Our target is an ArsR family transcriptional regulator from Pseudomonadota, possibly just one domain of it: MNSFSEHVTADRRLVVLRLLEQAPDYRGNAFLLQRALDGFGHAVGMDRLGTDLAWLAEQDLVKVEQVGGVSIAALTQRGLDVANGRATVPGVARPAPGI

Our starting design is a minibinder of 87 residues: SGMEKLIKNAAQAMKDEVKELRRRGDASEDELRRVHNILKGMKEAFEYYIEDNMPEELKEGLLELAERLFDEVIEMQEEVMEEAKKQ

Predicted complex (target, then binder):
């Protein structure tokens, strides 16, 4: 497994959690998440984002529902704790001090 | 065609949910606000995706479709929210 690839994936997962933390009702659809990730230097397709959301859901960091074929991700309490650095999960980057 | 189908399916699924909220008549303020936010987020998401990714000759029609279908459901949701305030 590539250590650089693992760090990029772990960072992308943290960005997803932080985006949901700042979203209304801690929810975001996959299209808006993809667009926001691109702005953070994570230009990924919907398939890669779908894989990340499934992984985050398996860790109970988000809940994912499908509405008419559109994925909606919602942050769990555990996901909020990870986004804020109050908890650590292997496979998700830790928030840096400051921004 | 695929994007048109996705827009229609998503709008219809939300319309069904709003109809159920109206039928129940007992949705909480938080539940109603959540559905309203989801609707607005979906409309915005489709508009951004169409602008960024669809061929120019399809953009106007797809944007018009998304606006028409989601504005209808958003208006229905806003009616449900207003009805809830009167109770």
């Amino acid at each position: 497994m590539n250590s650089f690839s693992e760090h990029v994936t772990a960072d992308r997962r943290l960005v997803v959690l932080r985006l949901l933390e700042q979203a209304p009702d801690y929810r975001g659809n996959a299209f808006l998440l993809q667009r926001a990730l691109d702005g953070f230097g994570h230009a990924v397709g919907m398939d890669r984002l779908g894989t990340d959301l499934a992984w985050l859901a398996e860790q109970d960091l988000v809940k994912v529902e499908q509405v008419g074929g559109v994925s909606i991700a919602a942050l769990t309490q555990r996901g909020l704790d990870v986004a804020n650095g109050r908890a650590t999960v292997p496979g998700v980057a830790r928030p840096a001090p400051g921004i | 065609s695929g994007m048109e189908k996705l827009i229609k399916n998503a709008a219809q699924a939300m319309k069904d949910e709003v109809k159920e909220l109206r039928r129940r008549g007992d949705a909480s303020e938080d539940e109603l606000r959540r559905v309203h936010n989801i609707l607005k987020g979906m409309k915005e998401a489709f508009e951004y995706y169409i602008e960024d990714n669809m061929p120019e000759e399809l953009k106007e029609g797809l944007l018009e479709l998304a606006e028409r279908l989601f504005d209808e459901v958003i208006e229905m949701q806003e009616e449900v929210m207003e009805e809830a305030k009167k109770q």

Let's look at the site. The target offers a hydrophobic patch, with F31 and L32 on a helix and V67, V70 and I72 on strands, beside a loop at G68 and G69. Its polar residues here include D25, R27, N29, R35 and E65. The binder meets this surface with its first two helices.

All the structures and binding effects here are computed rather than measured, so they may be mistaken. Each round mutates the running best and is compared with it.

We begin on binder helix 2 with E44L, and the modelled interaction gets stronger. The glutamate rests against target L32, while the leucine only grazes it, so closer packing doesn't explain the gain. Perhaps it simply helps to remove a charge from beside a hydrophobic residue. We carry E44L forward.

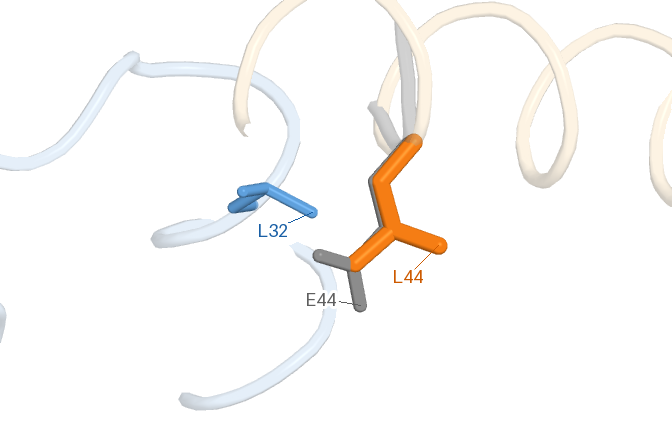
E44L beside target L32, with the old side chain in gray, the new one in orange and the target in blue. Each close-up shows one of several predicted models, with close polar atoms joined by dashes; some don't hold up in repeat predictions, and the text doesn't count them.

Round two, L44H, comes out behind in the prediction. Leucine makes light contact with target L32, but with histidine the binder can't be placed with confidence. A polar ring may be a poorer neighbor for that hydrophobic side chain, and we keep the leucine.

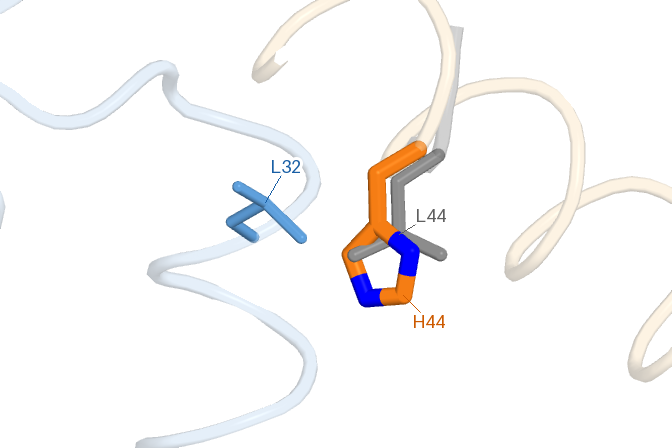
L44H beside target L32.

Over on helix 1, L6V is predicted to impair binding severely. Binder L6 lies against target F31 and G69, and the valine variant has no reliable bound arrangement. Valine is also hydrophobic, but it is shorter and less comfortable in a helix, so reach or helix stability may matter here.

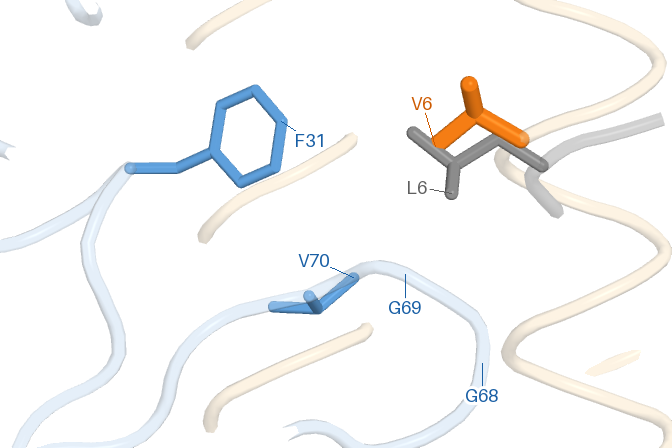
L6V with target F31, G68, G69 and V70.

Round four puts G41Y into helix 2, making the design far less likely to bind, by the model. The glycine's backbone hydrogen bonds to target N29, which suggests a very close approach. The variant's placement is uncertain, but there is probably no room for a tyrosine ring.

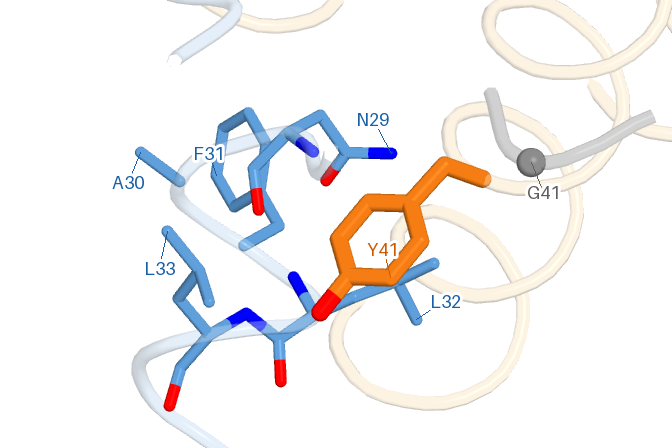
G41Y laid onto the earlier design's pose, with target residues N29 through L33.

Next is Y49G, further along that helix, and the modelled interaction gets much weaker. The tyrosine leans on target F31, one aromatic ring against another, and without it no convincing complex emerges. Glycine gives up that ring and may also loosen the helix.

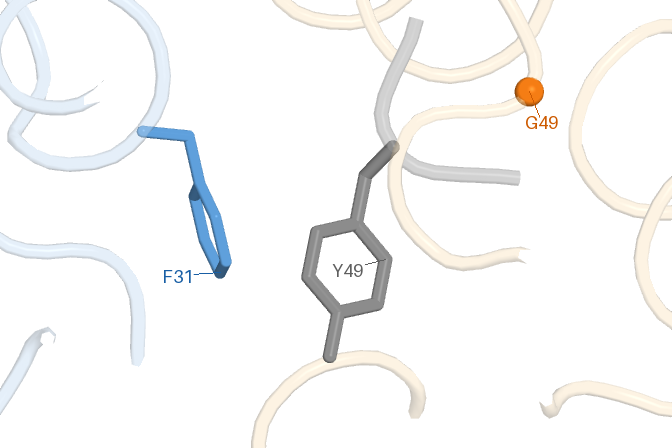
Y49G laid onto the earlier design's pose, beside target F31.

Round six combines R34D and N37W on helix 2, and the pair comes out far behind in the prediction. Binder R34 sits against target R27, positive beside positive, while binder N37 touches target P24 and hydrogen bonds to D25. You might expect aspartate to relieve the repulsion, but tryptophan also replaces a small hydrogen-bonding group with a bulky one. With no trustworthy pose and two mutations at once, we can't apportion the loss.

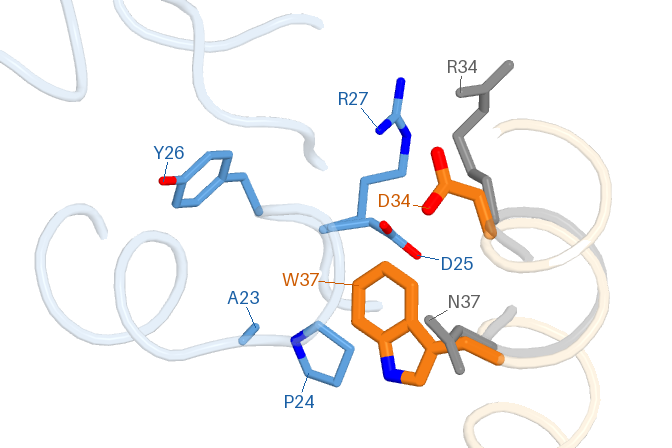
R34D and N37W overlaid on the earlier design's pose, near target P24, D25 and R27.

Back on helix 1, E17R is predicted to improve binding greatly. The glutamate has no steady contact with the target, whereas the arginine forms a salt bridge with target E65. Binder R34 also picks up a contact with target D25. A long, positive side chain reaching an acidic partner is the likely explanation, and E17R joins E44L in the running best.

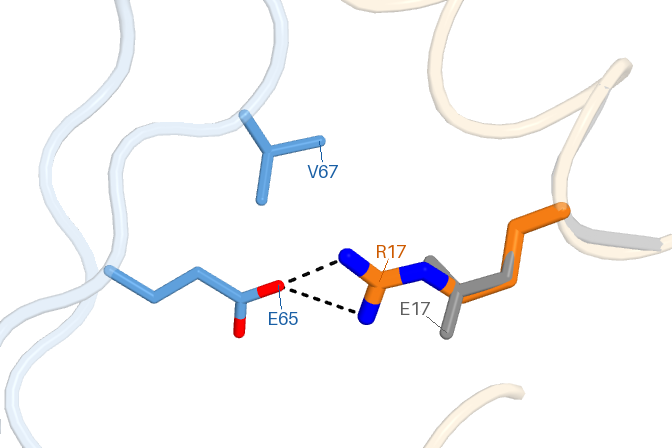
E17R with target E65 and V67.

In round eight, R33H and I38F together leave the design much less likely to bind, by the model. On helix 2 of the running best, R33 makes a salt bridge with target D25, and I38 nestles against target I72. The variant can't be positioned reliably. Histidine may lose the charge pairing, phenylalanine may crowd the strand, or both.

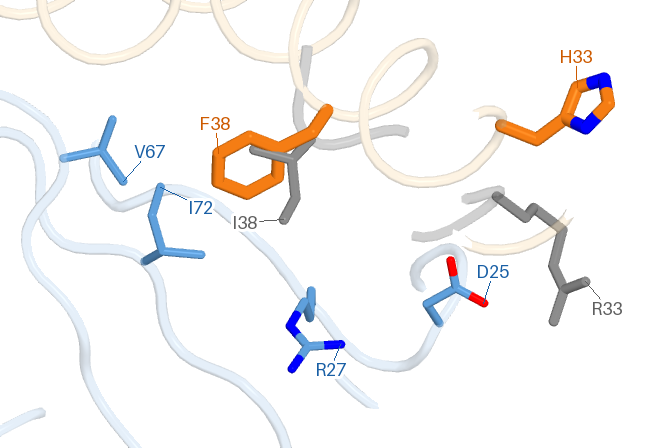
R33H and I38F with target D25, R27, V67 and I72.

With A13E, on helix 1, the modelled interaction gets weaker. Alanine touches target V67. Glutamate keeps that contact, reaches target G68 and hydrogen bonds to its backbone, so the contacts alone don't account for the result. One possibility is that partly burying a charge beside valine costs more than the hydrogen bond returns.

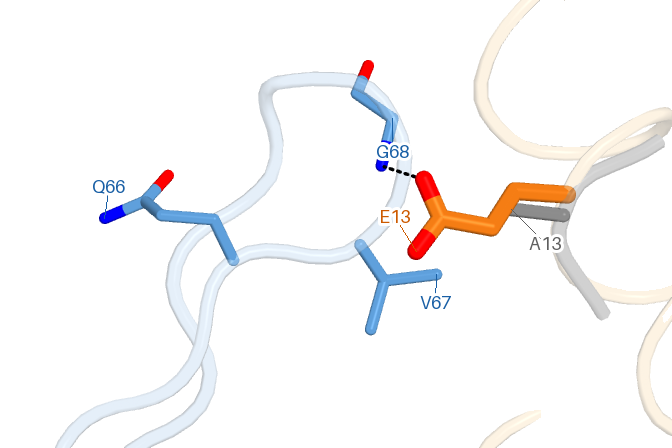
A13E with target Q66, V67 and G68.

Round ten brings L44K, which is predicted to impair binding. In these structures both leucine and lysine lie against target L32, but elsewhere the salt bridge from binder R33 to target D25 disappears. Leucine has now outranked glutamate, histidine and lysine, which suggests that this position prefers a nonpolar side chain.

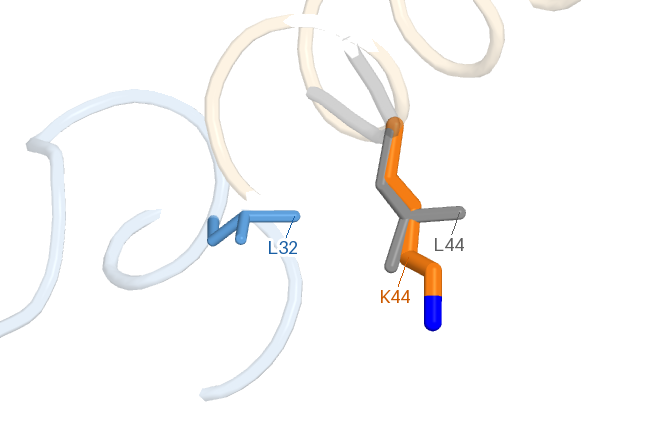
L44K beside target L32.

One helical turn along, Y48L leaves predicted binding about the same. Tyrosine contacts target L32 and R35, and leucine keeps only the R35 contact. Apparently the aromatic ring isn't essential here. With nothing clearly gained, the running best retains Y48.

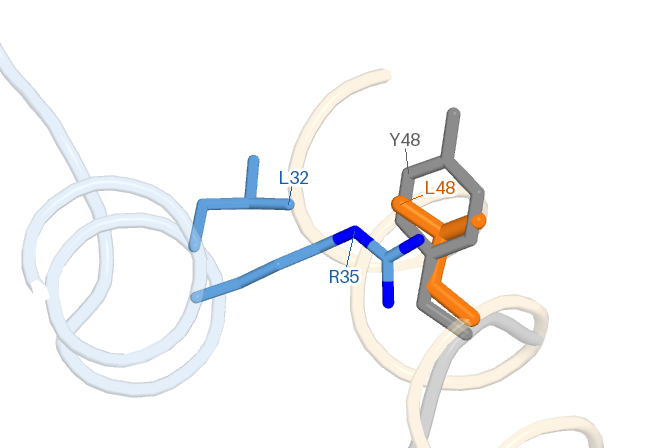
Y48L with target L32 and R35.

Round twelve is R17Y, on helix 1, and it falls far behind in the prediction. Arginine pairs with target E65, and with tyrosine the binder's position becomes uncertain. Both glutamate and tyrosine fare much worse than arginine here, so positive charge looks more important than size alone.

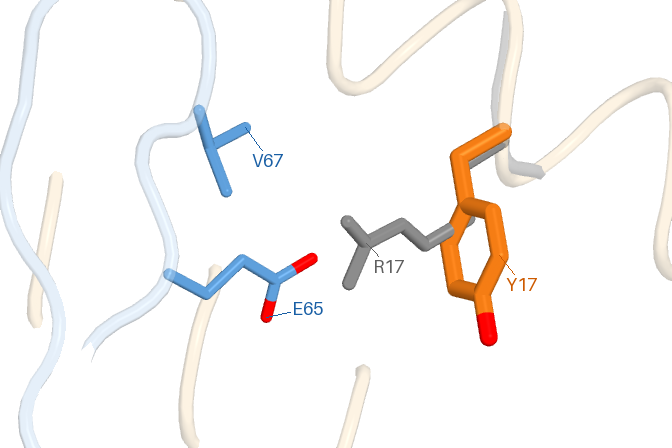
R17Y laid onto the earlier design's pose, with target E65 and V67.

Now take F46Y, on helix 2: the modelled interaction becomes much weaker. Phenylalanine presses against target V70, and the tyrosine variant yields no dependable complex. The only difference is a hydroxyl group, which may lack either room or a hydrogen-bonding partner in these hydrophobic surroundings.

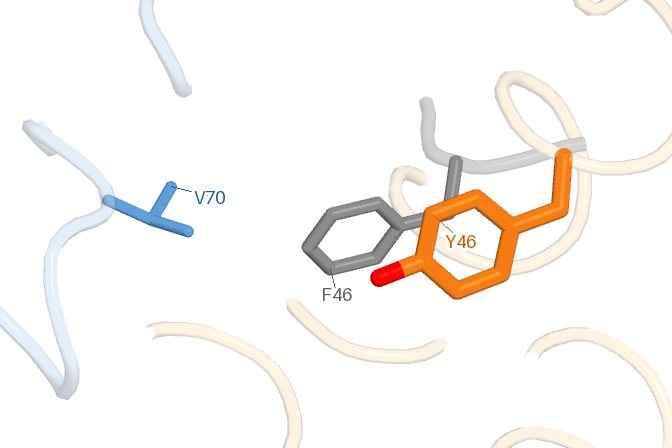
F46Y overlaid on the earlier design's pose, beside target V70.

Round fourteen pairs M42L with A45G, both on helix 2, and the design is far more likely to bind, by the model. Methionine contacts target V67 and V70, while leucine contacts target N29 and V70. Alanine sits against target F31 and L32, while glycine only brushes those two and N29. Meanwhile, binder F46 gains a contact with target F31.

Removing a methyl group and reshaping a nearby side chain may let the helix settle more snugly onto the patch. Neither mutation is tested alone, so the credit belongs to the pair, and both go into the running best.

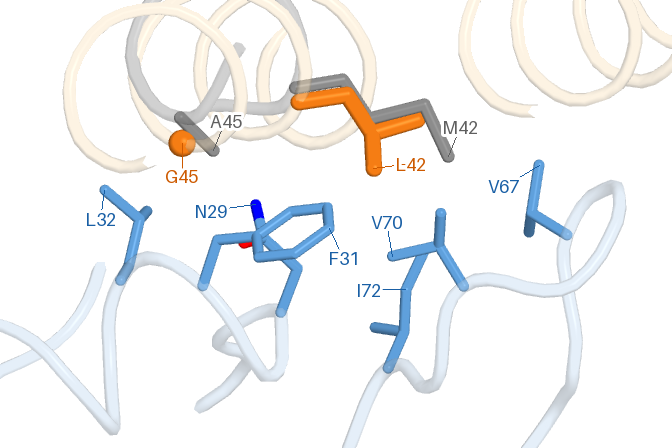
M42L and A45G with target N29, F31, L32, V67, V70 and I72.

On helix 1, L6Y together with A10H is predicted to impair binding sharply. Binder L6 now rests on target F31, G69 and V70, and binder A10 just skims target V67, G68 and V70. Two rings may be too much bulk so near the target's loop. We have no reliable pose to check that against, and we can't separate their effects.

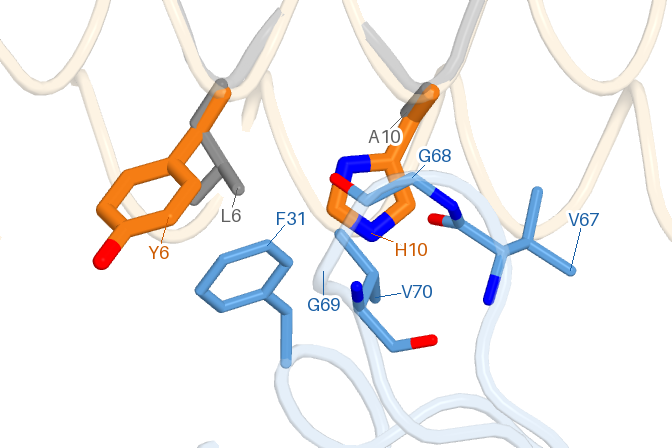
L6Y and A10H laid onto the earlier design's pose, with target F31 and V67 through V70.

Round sixteen, Y49K on helix 2, comes out roughly level in the prediction. Like tyrosine, lysine lies against target F31, and it adds a hydrogen bond to target Q34. Its long carbon chain may stand in for the ring in a way that glycine cannot. The running best keeps Y49.

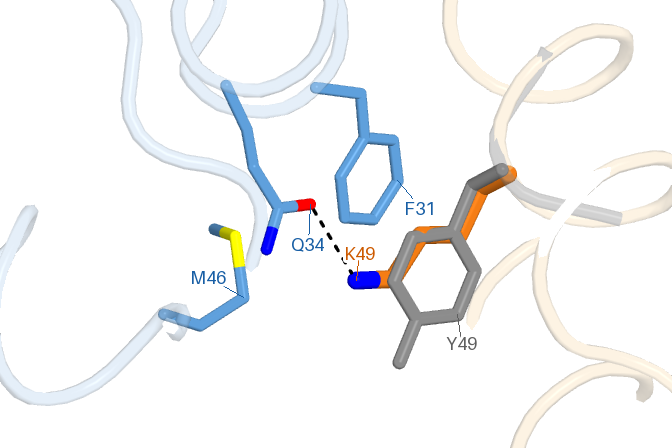
Y49K with target F31, Q34 and M46.

The best design overall therefore carries E17R, M42L, E44L and A45G. It comes out far ahead of the start in the prediction, with a confidently modelled interface.

Here is its sequence: SGMEKLIKNAAQAMKDRVKELRRRGDASEDELRRVHNILKGLKLGFEYYIEDNMPEELKEGLLELAERLFDEVIEMQEEVMEEAKKQ

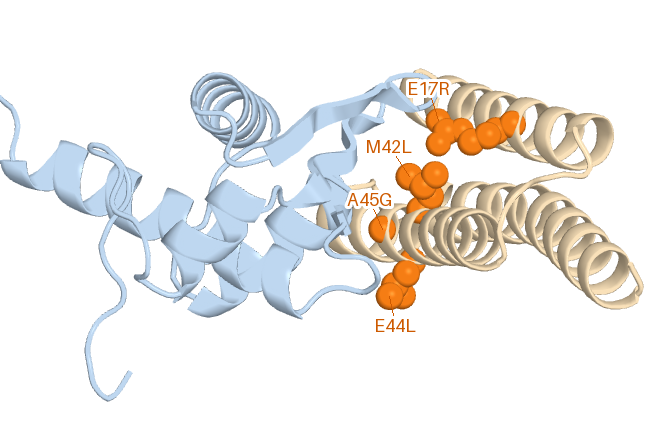
The whole final complex, with the target in pale blue, the binder in pale orange and the side chains that differ from the start as orange spheres.

So what does this target want from a binder? The predictions favor well-fitted hydrophobic cover for target F31, L32 and V70. On the binder, that means leucine at 6 and 44, phenylalanine at 46, and leucine at 42 together with glycine at 45. They favor staying small where the chains seem to come close, with glycine at 41 by target N29 and alanine at 13 by target V67. There is more freedom at binder positions 48 and 49, where leucine and lysine, respectively, do about as well as tyrosine.

Around that patch, the predictions strongly favor arginine at binder position 17, paired with target E65. The best model also links binder N37 to target D25 and binder D52 to target R35, though neither link is tested on its own.

As for what to avoid in the binder, the predictions argue against a bulky ring at 41, a shorter side chain at 6, no side chain at 49, and loss of the positive charge at 17. They also disfavor glutamate at 13, a polar or charged residue at 44, and even one added hydroxyl at 46.